# Designing a minibinder against the copper chaperone PCu(A)C

How can a pair of helices grip a surface that mixes greasy side chains, exposed backbone and charged loops? This site on PCu(A)C, a copper chaperone from Actinomycetes, poses that problem for a 68-residue minibinder. All structures and binding outcomes here come from computer prediction, and none has been measured.

Target sequence: MAALVTTAATVAAPLADLVGALVPADDLGDTAEVGPGYVLVVSNVGAAPATATIANPRTVQGLAVDDGTLTVAAGDMGMFPLVRLFRGSAERAAITYDDATDLVVGVVRLEG

Starting binder: SEEEEEEELEEDEDELRRNYRLMKKFVIQMIEEIDEEKAELILKAFQQFLKNFGKLFDQLDELRKRAQ

Predicted starting complex, target first:
């Protein structure tokens, strides 16, 4: 499991900041910072769709809250809001993939 | 307590709304500055973001109603 580095996306170079943030997804999953303006980016350079699951450790009145899911078609890019709801015990979100082989992923923090 | 849970859910919804506003601003600024092919990729990604935002928001709203 790898800790993804958060890249600040500025108005001066927003696409370069986004692309520059992407690294190969870890087969055992990744962790990411959460908070205002934090966004998970998944780019699928493979031939089949892949799904990232963002663990939600939250319970409300003893009931579990659904995990986040981001399904990205072959050749597409997907984005998911990394809000504090997904903060795990290490103060980070935990992200897993059904097939990490052809995924590149990153975290960007949008300017507020 | 139920009051504390409701308050936390309200804060979660507010953060999600803030994330949406920041993302919308980012996408609008980016598509004005990049070529059509890259703009299409970013707009597809934004559509997926909106789908996820909507699902999360509906879930939080439902849980908040149950906590009242």
């Amino acid at each position: 499991m790898a800790a993804l580095v958060t890249t600040a996306a500025t108005v001066a170079a927003p696409l370069a900041d986004l692309v520059g943030a992407l690294v190969p997804a870890d087969d055992l999953g990744d962790t990411a910072e959460v908070g205002p303006g934090y966004v998970l980016v998944v780019s699928n350079v493979g031939a089949a769709p892949a799904t990232a699951t963002i663990a939600n450790p939250r319970t409300v009145q003893g009931l579990a809250v659904d995990d986040g899911t981001l399904t990205v078609a072959a050749g597409d890019m997907g984005m998911f809001p990394l809000v504090r709801l997904f903060r795990g015990s290490a103060e980070r979100a935990a992200i897993t993939y059904d097939d990490a082989t052809d995924l590149v992923v990153g975290v960007v923090r949008l300017e507020g | 307590s139920e009051e504390e849970e409701e308050e936390e859910l309200e804060e979660d919804e507010d953060e999600l709304r803030r994330n949406y506003r920041l993302m919308k601003k980012f996408v609008i600024q980016m598509i004005e500055e990049i070529d059509e092919e890259k703009a299409e990729l970013i707009l597809k990604a934004f559509q997926q973001f909106l789908k996820n935002f909507g699902k999360l928001f509906d879930q939080l709203d439902e849980l908040r109603k149950r906590a009242q």

In the starting model, the binder's first helix runs from the target's R58, V60 and R84, past P36 and L110, to L15. The second returns across the target's M77, M79, F80 and V65. Mutations always refer to the binder, and each variant is built on and compared with the incumbent, the best design so far.

## 1. M30Q/E33K

Is M30Q/E33K a tighter or a looser binder than the starting design? Tighter, by prediction. At the end of the first helix, M30 rests against the target's P14 and L15, while E33 only brushes P14. Q30 stays against P14 and hydrogen-bonds to the L15 backbone, and K33 reaches the backbone of the target's V11. Long polar side chains seem to suit this exposed backbone, though their contributions cannot be separated. Both are carried forward.

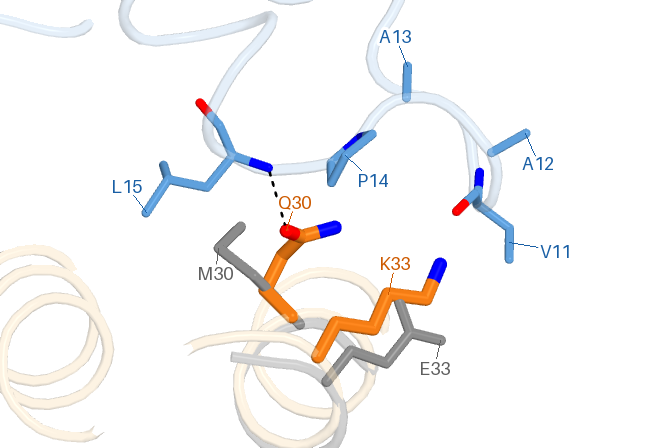
M30Q/E33K beside target V11, P14 and L15, with old side chains gray, new ones orange and target residues blue. Dashes in these pictures mark polar contacts in a single prediction; a bond that most other predictions lack is treated as absent in the text.

## 2. N19H

Is N19H bad news for binding? Yes, predicted binding suffers badly. N19, midway along the first helix, hydrogen-bonds to the target's Y38 backbone and lies against P81 and V83. Histidine keeps these contacts and adds P36 and G37, although the binder's E15 loses P36. The added contacts do not explain the loss; perhaps the ring crowds a niche better sized for an amide. N19 stays.

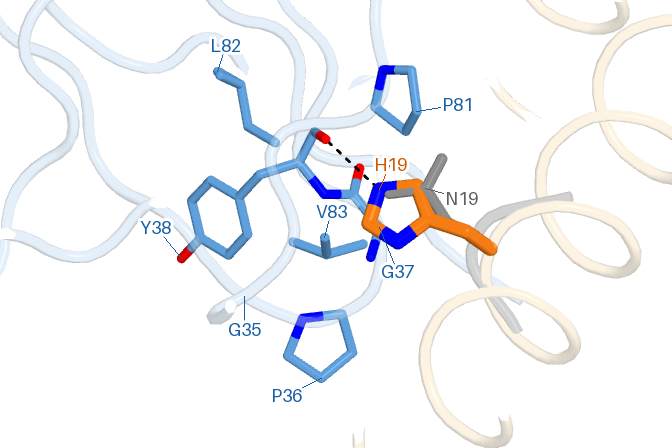
N19H among target P36, G37, Y38, P81 and V83.

## 3. E5K/E8H/M23I

Would you expect E5K/E8H/M23I to destabilise the complex? Yes, it is predicted to be less stable. Near the start of the first helix, K5 trades glutamate's contacts with the target's V60 and Q61 for T59. H8 gives up a salt bridge to the target's R58 and a backbone hydrogen bond to R84. I23 touches the same residues as methionine. Removing acids near target arginines may contribute, but no single mutation can be blamed. The incumbent stands.

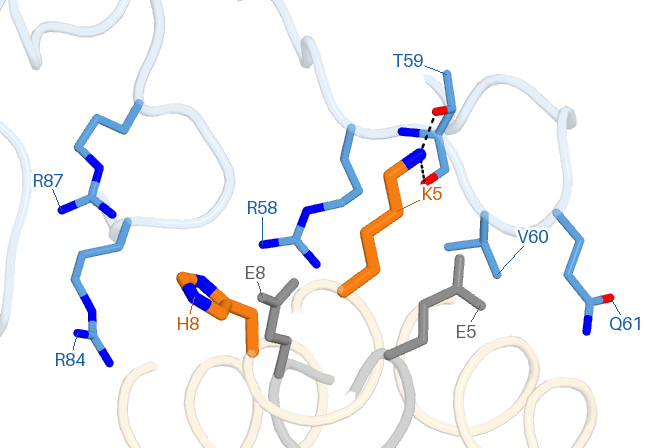
E5K/E8H near target R58, T59, V60, Q61 and R84.

## 4. L9V/E11L

Would L9V/E11L disrupt binding? Yes, severely, in the prediction. The shorter V9 no longer reaches the target's V60, and L11 cannot replace glutamate's salt bridge to R84. The binder's D12 also loses its bridge to the target's R58. Although E15 gains one to R84, this end of the first helix appears less well anchored. Neither mutation is kept.

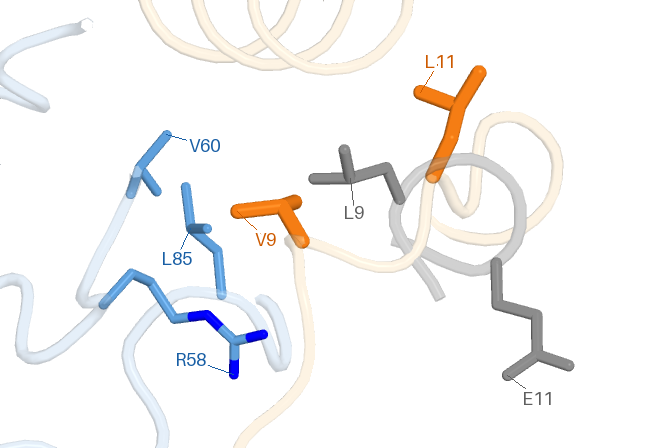
L9V/E11L near target R58, V60 and L85, with the old binder laid onto the new pose.

## 5. E5K/E11D/K33M

Imagine the incumbent with only E5K/E11D/K33M changed: how would its affinity compare? Predicted affinity is lower. K5 loses the hydrogen bond to the target's Q61 backbone, while D11 still pairs with R84. M33 swaps the bond to the target's V11 backbone for nonpolar contact with P14 and A16. The lost hydrogen bonds are plausible causes, although the binder's Q29 takes over the one to V11. The variant is dropped.

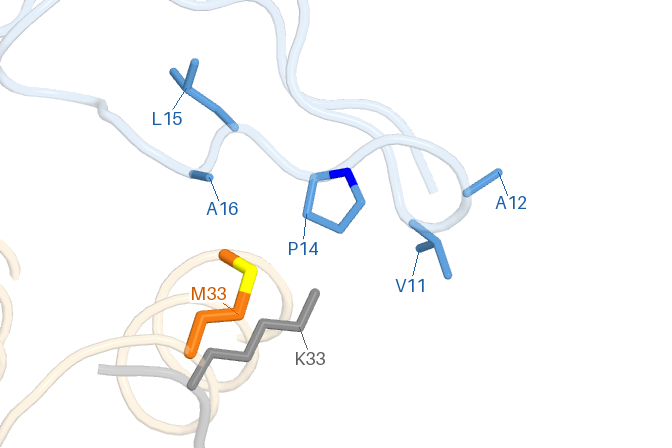
K33M beside target V11, P14 and A16.

## 6. L9V/A45H/N52M

Does L9V/A45H/N52M bind more tightly or more loosely? Far more loosely, by prediction. In the incumbent, L9 meets the target's V60, A45 sits against M77 and M79, and N52 bonds to the M79 backbone beside F80. The variant has no reliable modelled pose, so its contacts are unknown. Histidine may be too bulky where alanine fits, but L9V is also suspect after variant 4. None is retained.

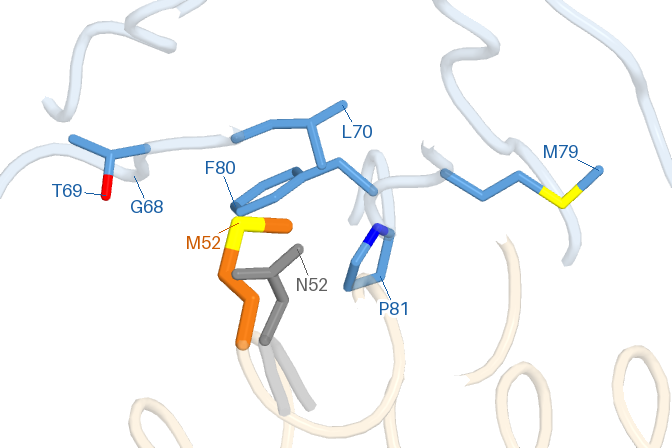
N52M near target L70, M79 and F80, with the variant laid onto the earlier design's pose.

## 7. L56I/A67L

Is L56I/A67L bad news for the interface? No, good news: predicted binding rises. On the second helix, I56 preserves leucine's contacts with the target's F80 and F86. At the helix tip, A67 hardly reaches the target's Q61, whereas L67 settles against both V60 and Q61. The extra nonpolar reach is a plausible explanation, though it is not tested alone. This pair joins the incumbent.

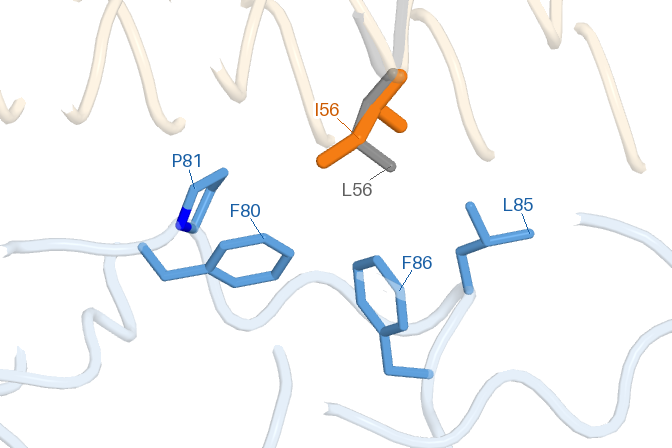
L56I beside target F80 and F86.

## 8. L22R

Would you expect L22R to destabilise the complex? No, the model suggests it is stabilised. L22, on the first helix, touches the target's L110 and G112. Arginine keeps both, extends to P36, G37 and E111, and hydrogen-bonds to the L110 backbone. The binder's N19 also gains hydrogen bonds to the target's P36. Arginine probably suits this spot because its long stem can pack while its tip donates hydrogen bonds. R22 is carried forward.

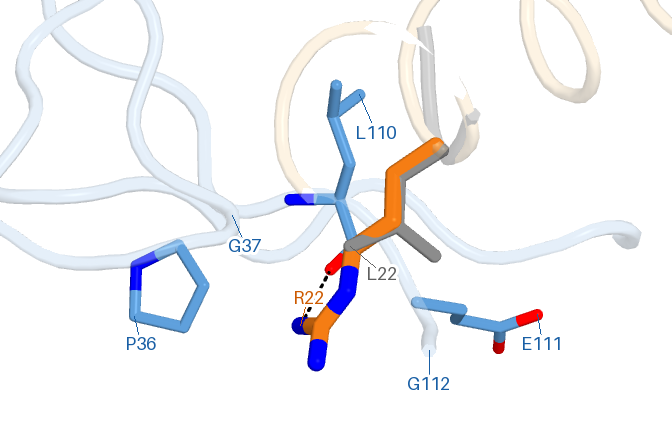
L22R among target P36, G37, L110, E111 and G112.

## 9. E11D/M23R

Would E11D/M23R disrupt binding? Yes, the predicted loss is large. M23 lies in the target's hydrophobic patch of V39, M79 and L110. R23 leaves V39 and M79 for G37 and the G112 backbone, the pose shifts, and D11 falls almost out of reach of the target's R84. A charge is probably unwelcome in that patch, though the shortened acid may share the blame. The incumbent remains.

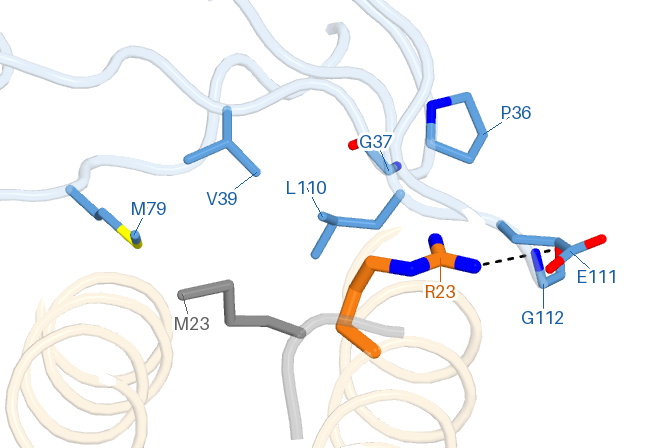
M23R near target G37, V39, M79, L110 and G112.

## 10. M23L/Q48L/N52E

Imagine a version differing only by M23L/Q48L/N52E: how would it compare? Its computed affinity is higher. L23 keeps the target's M79 and L110 but lets go of V39. On the second helix, L48 stays against the target's L70 while giving up a bond to the T71 backbone, and E52 touches F80 as asparagine does. Leucine may suit these greasy neighbours better, but the contacts offer no clear explanation. All three are adopted.

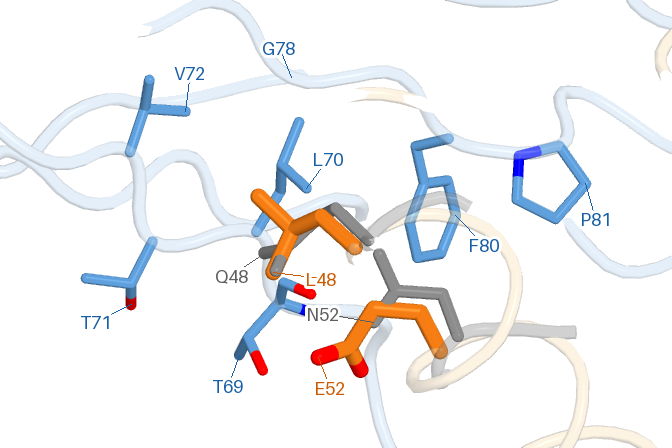
Q48L/N52E near target L70, T71 and F80.

## 11. E11D/E15K

Is E11D/E15K a tighter or a looser binder? It is predicted to be much looser. In the incumbent, E11 forms a salt bridge with the target's R84, and E15 bonds to the R84 backbone while nestling against G35, P36 and V83. The model cannot place the variant with confidence. Lysine beside an arginine could be repelled, and aspartate has less reach than glutamate. Both glutamates stay.

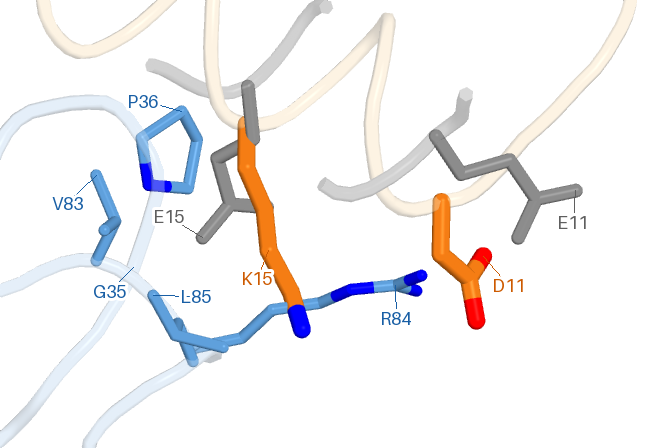
E11D/E15K near target P36, V83 and R84, with the variant laid onto the earlier design's pose.

## 12. E2V/F26W

Is E2V/F26W bad news for binding? No, the prediction is neutral. Position 2 only grazes the target's Q61 with either side chain. Further along the first helix, F26 contacts the target's A9, L18 and L110; tryptophan loses A9 but adds L15 and M79. This hydrophobic surface seems to accept a larger ring without rewarding it. The incumbent is unchanged.

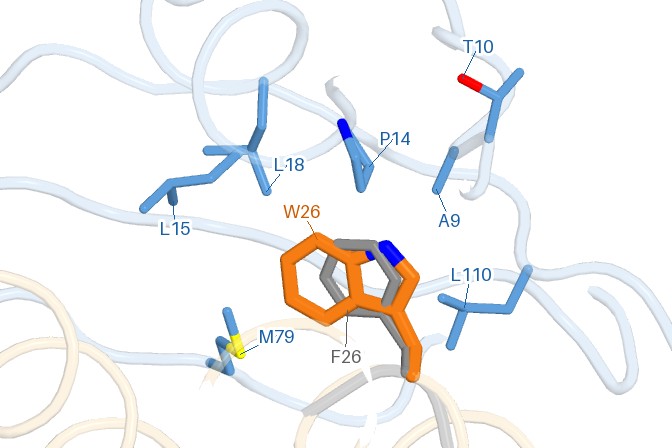
F26W among target A9, L15, L18, M79 and L110.

## 13. D14R/K25R

Would you expect D14R/K25R to destabilise the complex? No, predicted stability stays about the same. Position 14 has no lasting contact with the target before or after, which probably explains why it tolerates charge reversal. K25 skims the target's G112, whereas R25 leans against V11, to no evident benefit. Neither is carried forward.

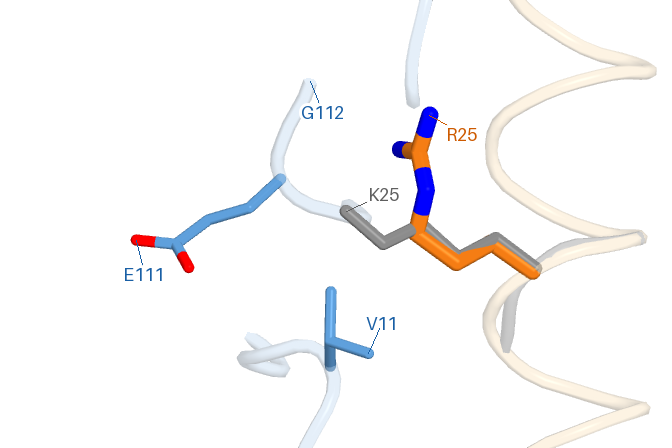
K25R near target V11, E111 and G112.

## 14. R66L

Would R66L disrupt binding? Yes, predicted binding falls sharply. R66, near the end of the second helix, has only glancing contact with the target's L63, yet the leucine variant yields no dependable pose. So slight a contact does not explain the result. Arginine might support the binder's own fold or charge balance, but that is conjecture. R66 stays.

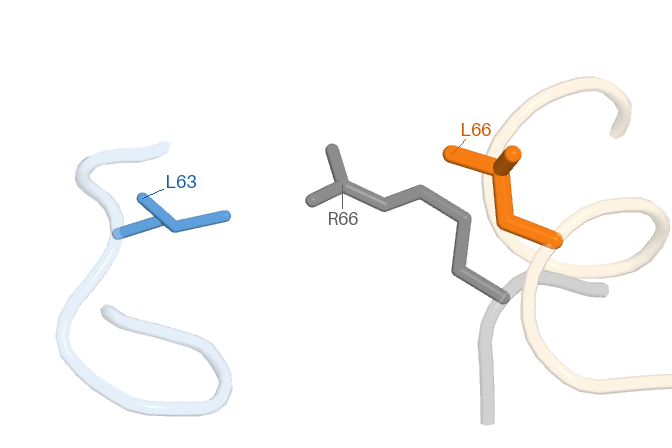
R66L near target L63, with the variant laid onto the earlier design's pose.

## 15. E8Q/F26W

Imagine changing only E8Q/F26W: what happens to affinity? It is predicted to be roughly unchanged. Q8 loses the salt bridge to the target's R58 and the backbone bond to R84, while the binder's E15 gains a bridge to R84 that may compensate. W26 keeps phenylalanine's partners and adds the target's L15, again without a net gain. The incumbent holds.

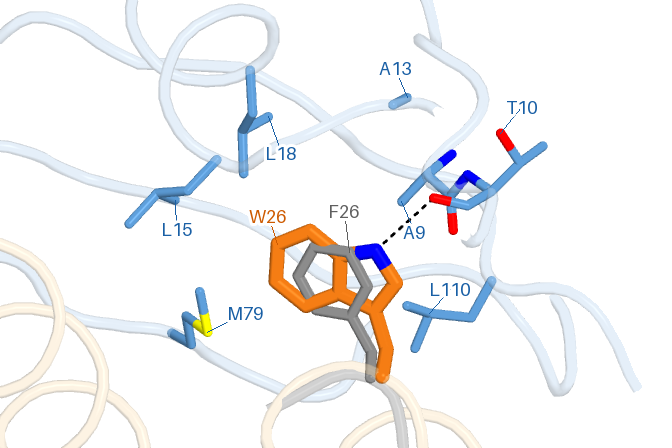
F26W beside target A9, L15, L18 and L110.

## 16. E8Q/L41K

Is E8Q/L41K tighter or looser than the incumbent? Neither; predicted affinity is about level. Q8 touches the target's R58 without a salt bridge, and the binder's E15 again pairs with R84. Early in the second helix, L41 lies against the target's D76 and M77. Lysine keeps M77 and bonds to the G75 backbone, apparently an even trade. Neither mutation is kept.

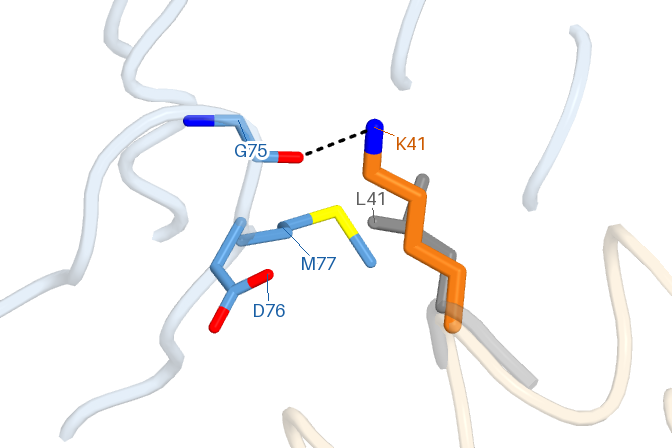
L41K beside target G75, D76 and M77.

## The resulting design

The best design is variant 10, which carries L22R/M23L/M30Q/E33K/Q48L/N52E/L56I/A67L. It is predicted to bind far better than the start, with a confidently modelled interface.

Final binder: SEEEEEEELEEDEDELRRNYRRLKKFVIQQIEKIDEEKAELILKAFQLFLKEFGKIFDQLDELRKRLQ

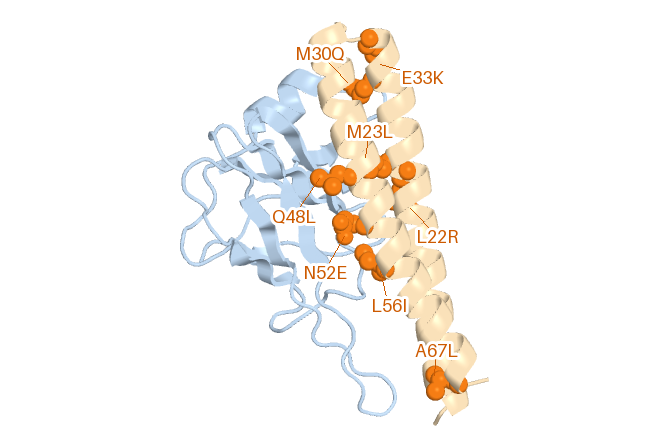
The whole final complex, with the target pale blue, the binder pale orange and side chains that differ from the start as orange spheres.

## What this target wants from a binder

The predictions favor acids facing the target's R58 and R84, supplied by binder E11, D12 and E15, while E8 can give way to glutamine. Nearby, they favor binder E5 bonding to the target's Q61 and L9 reaching V60.

Across the middle, they favor hydrophobic side chains: binder L23, an aromatic ring at 26, a small A45, and L48, F49 and I56. These cover the target's L18, L70, M79, F80, F86 and L110, with binder L67 adding contact at Q61. Exposed target backbone suits hydrogen-bond donors, namely a compact N19, a long R22, and Q30 and K33.

The clearest things to avoid are N19H and R66L, each costly alone in the predictions. Lysine at 5 or 15, valine at 9, aspartate or leucine at 11, arginine at 23 and histidine at 45 also deserve caution, though each appears only alongside other mutations.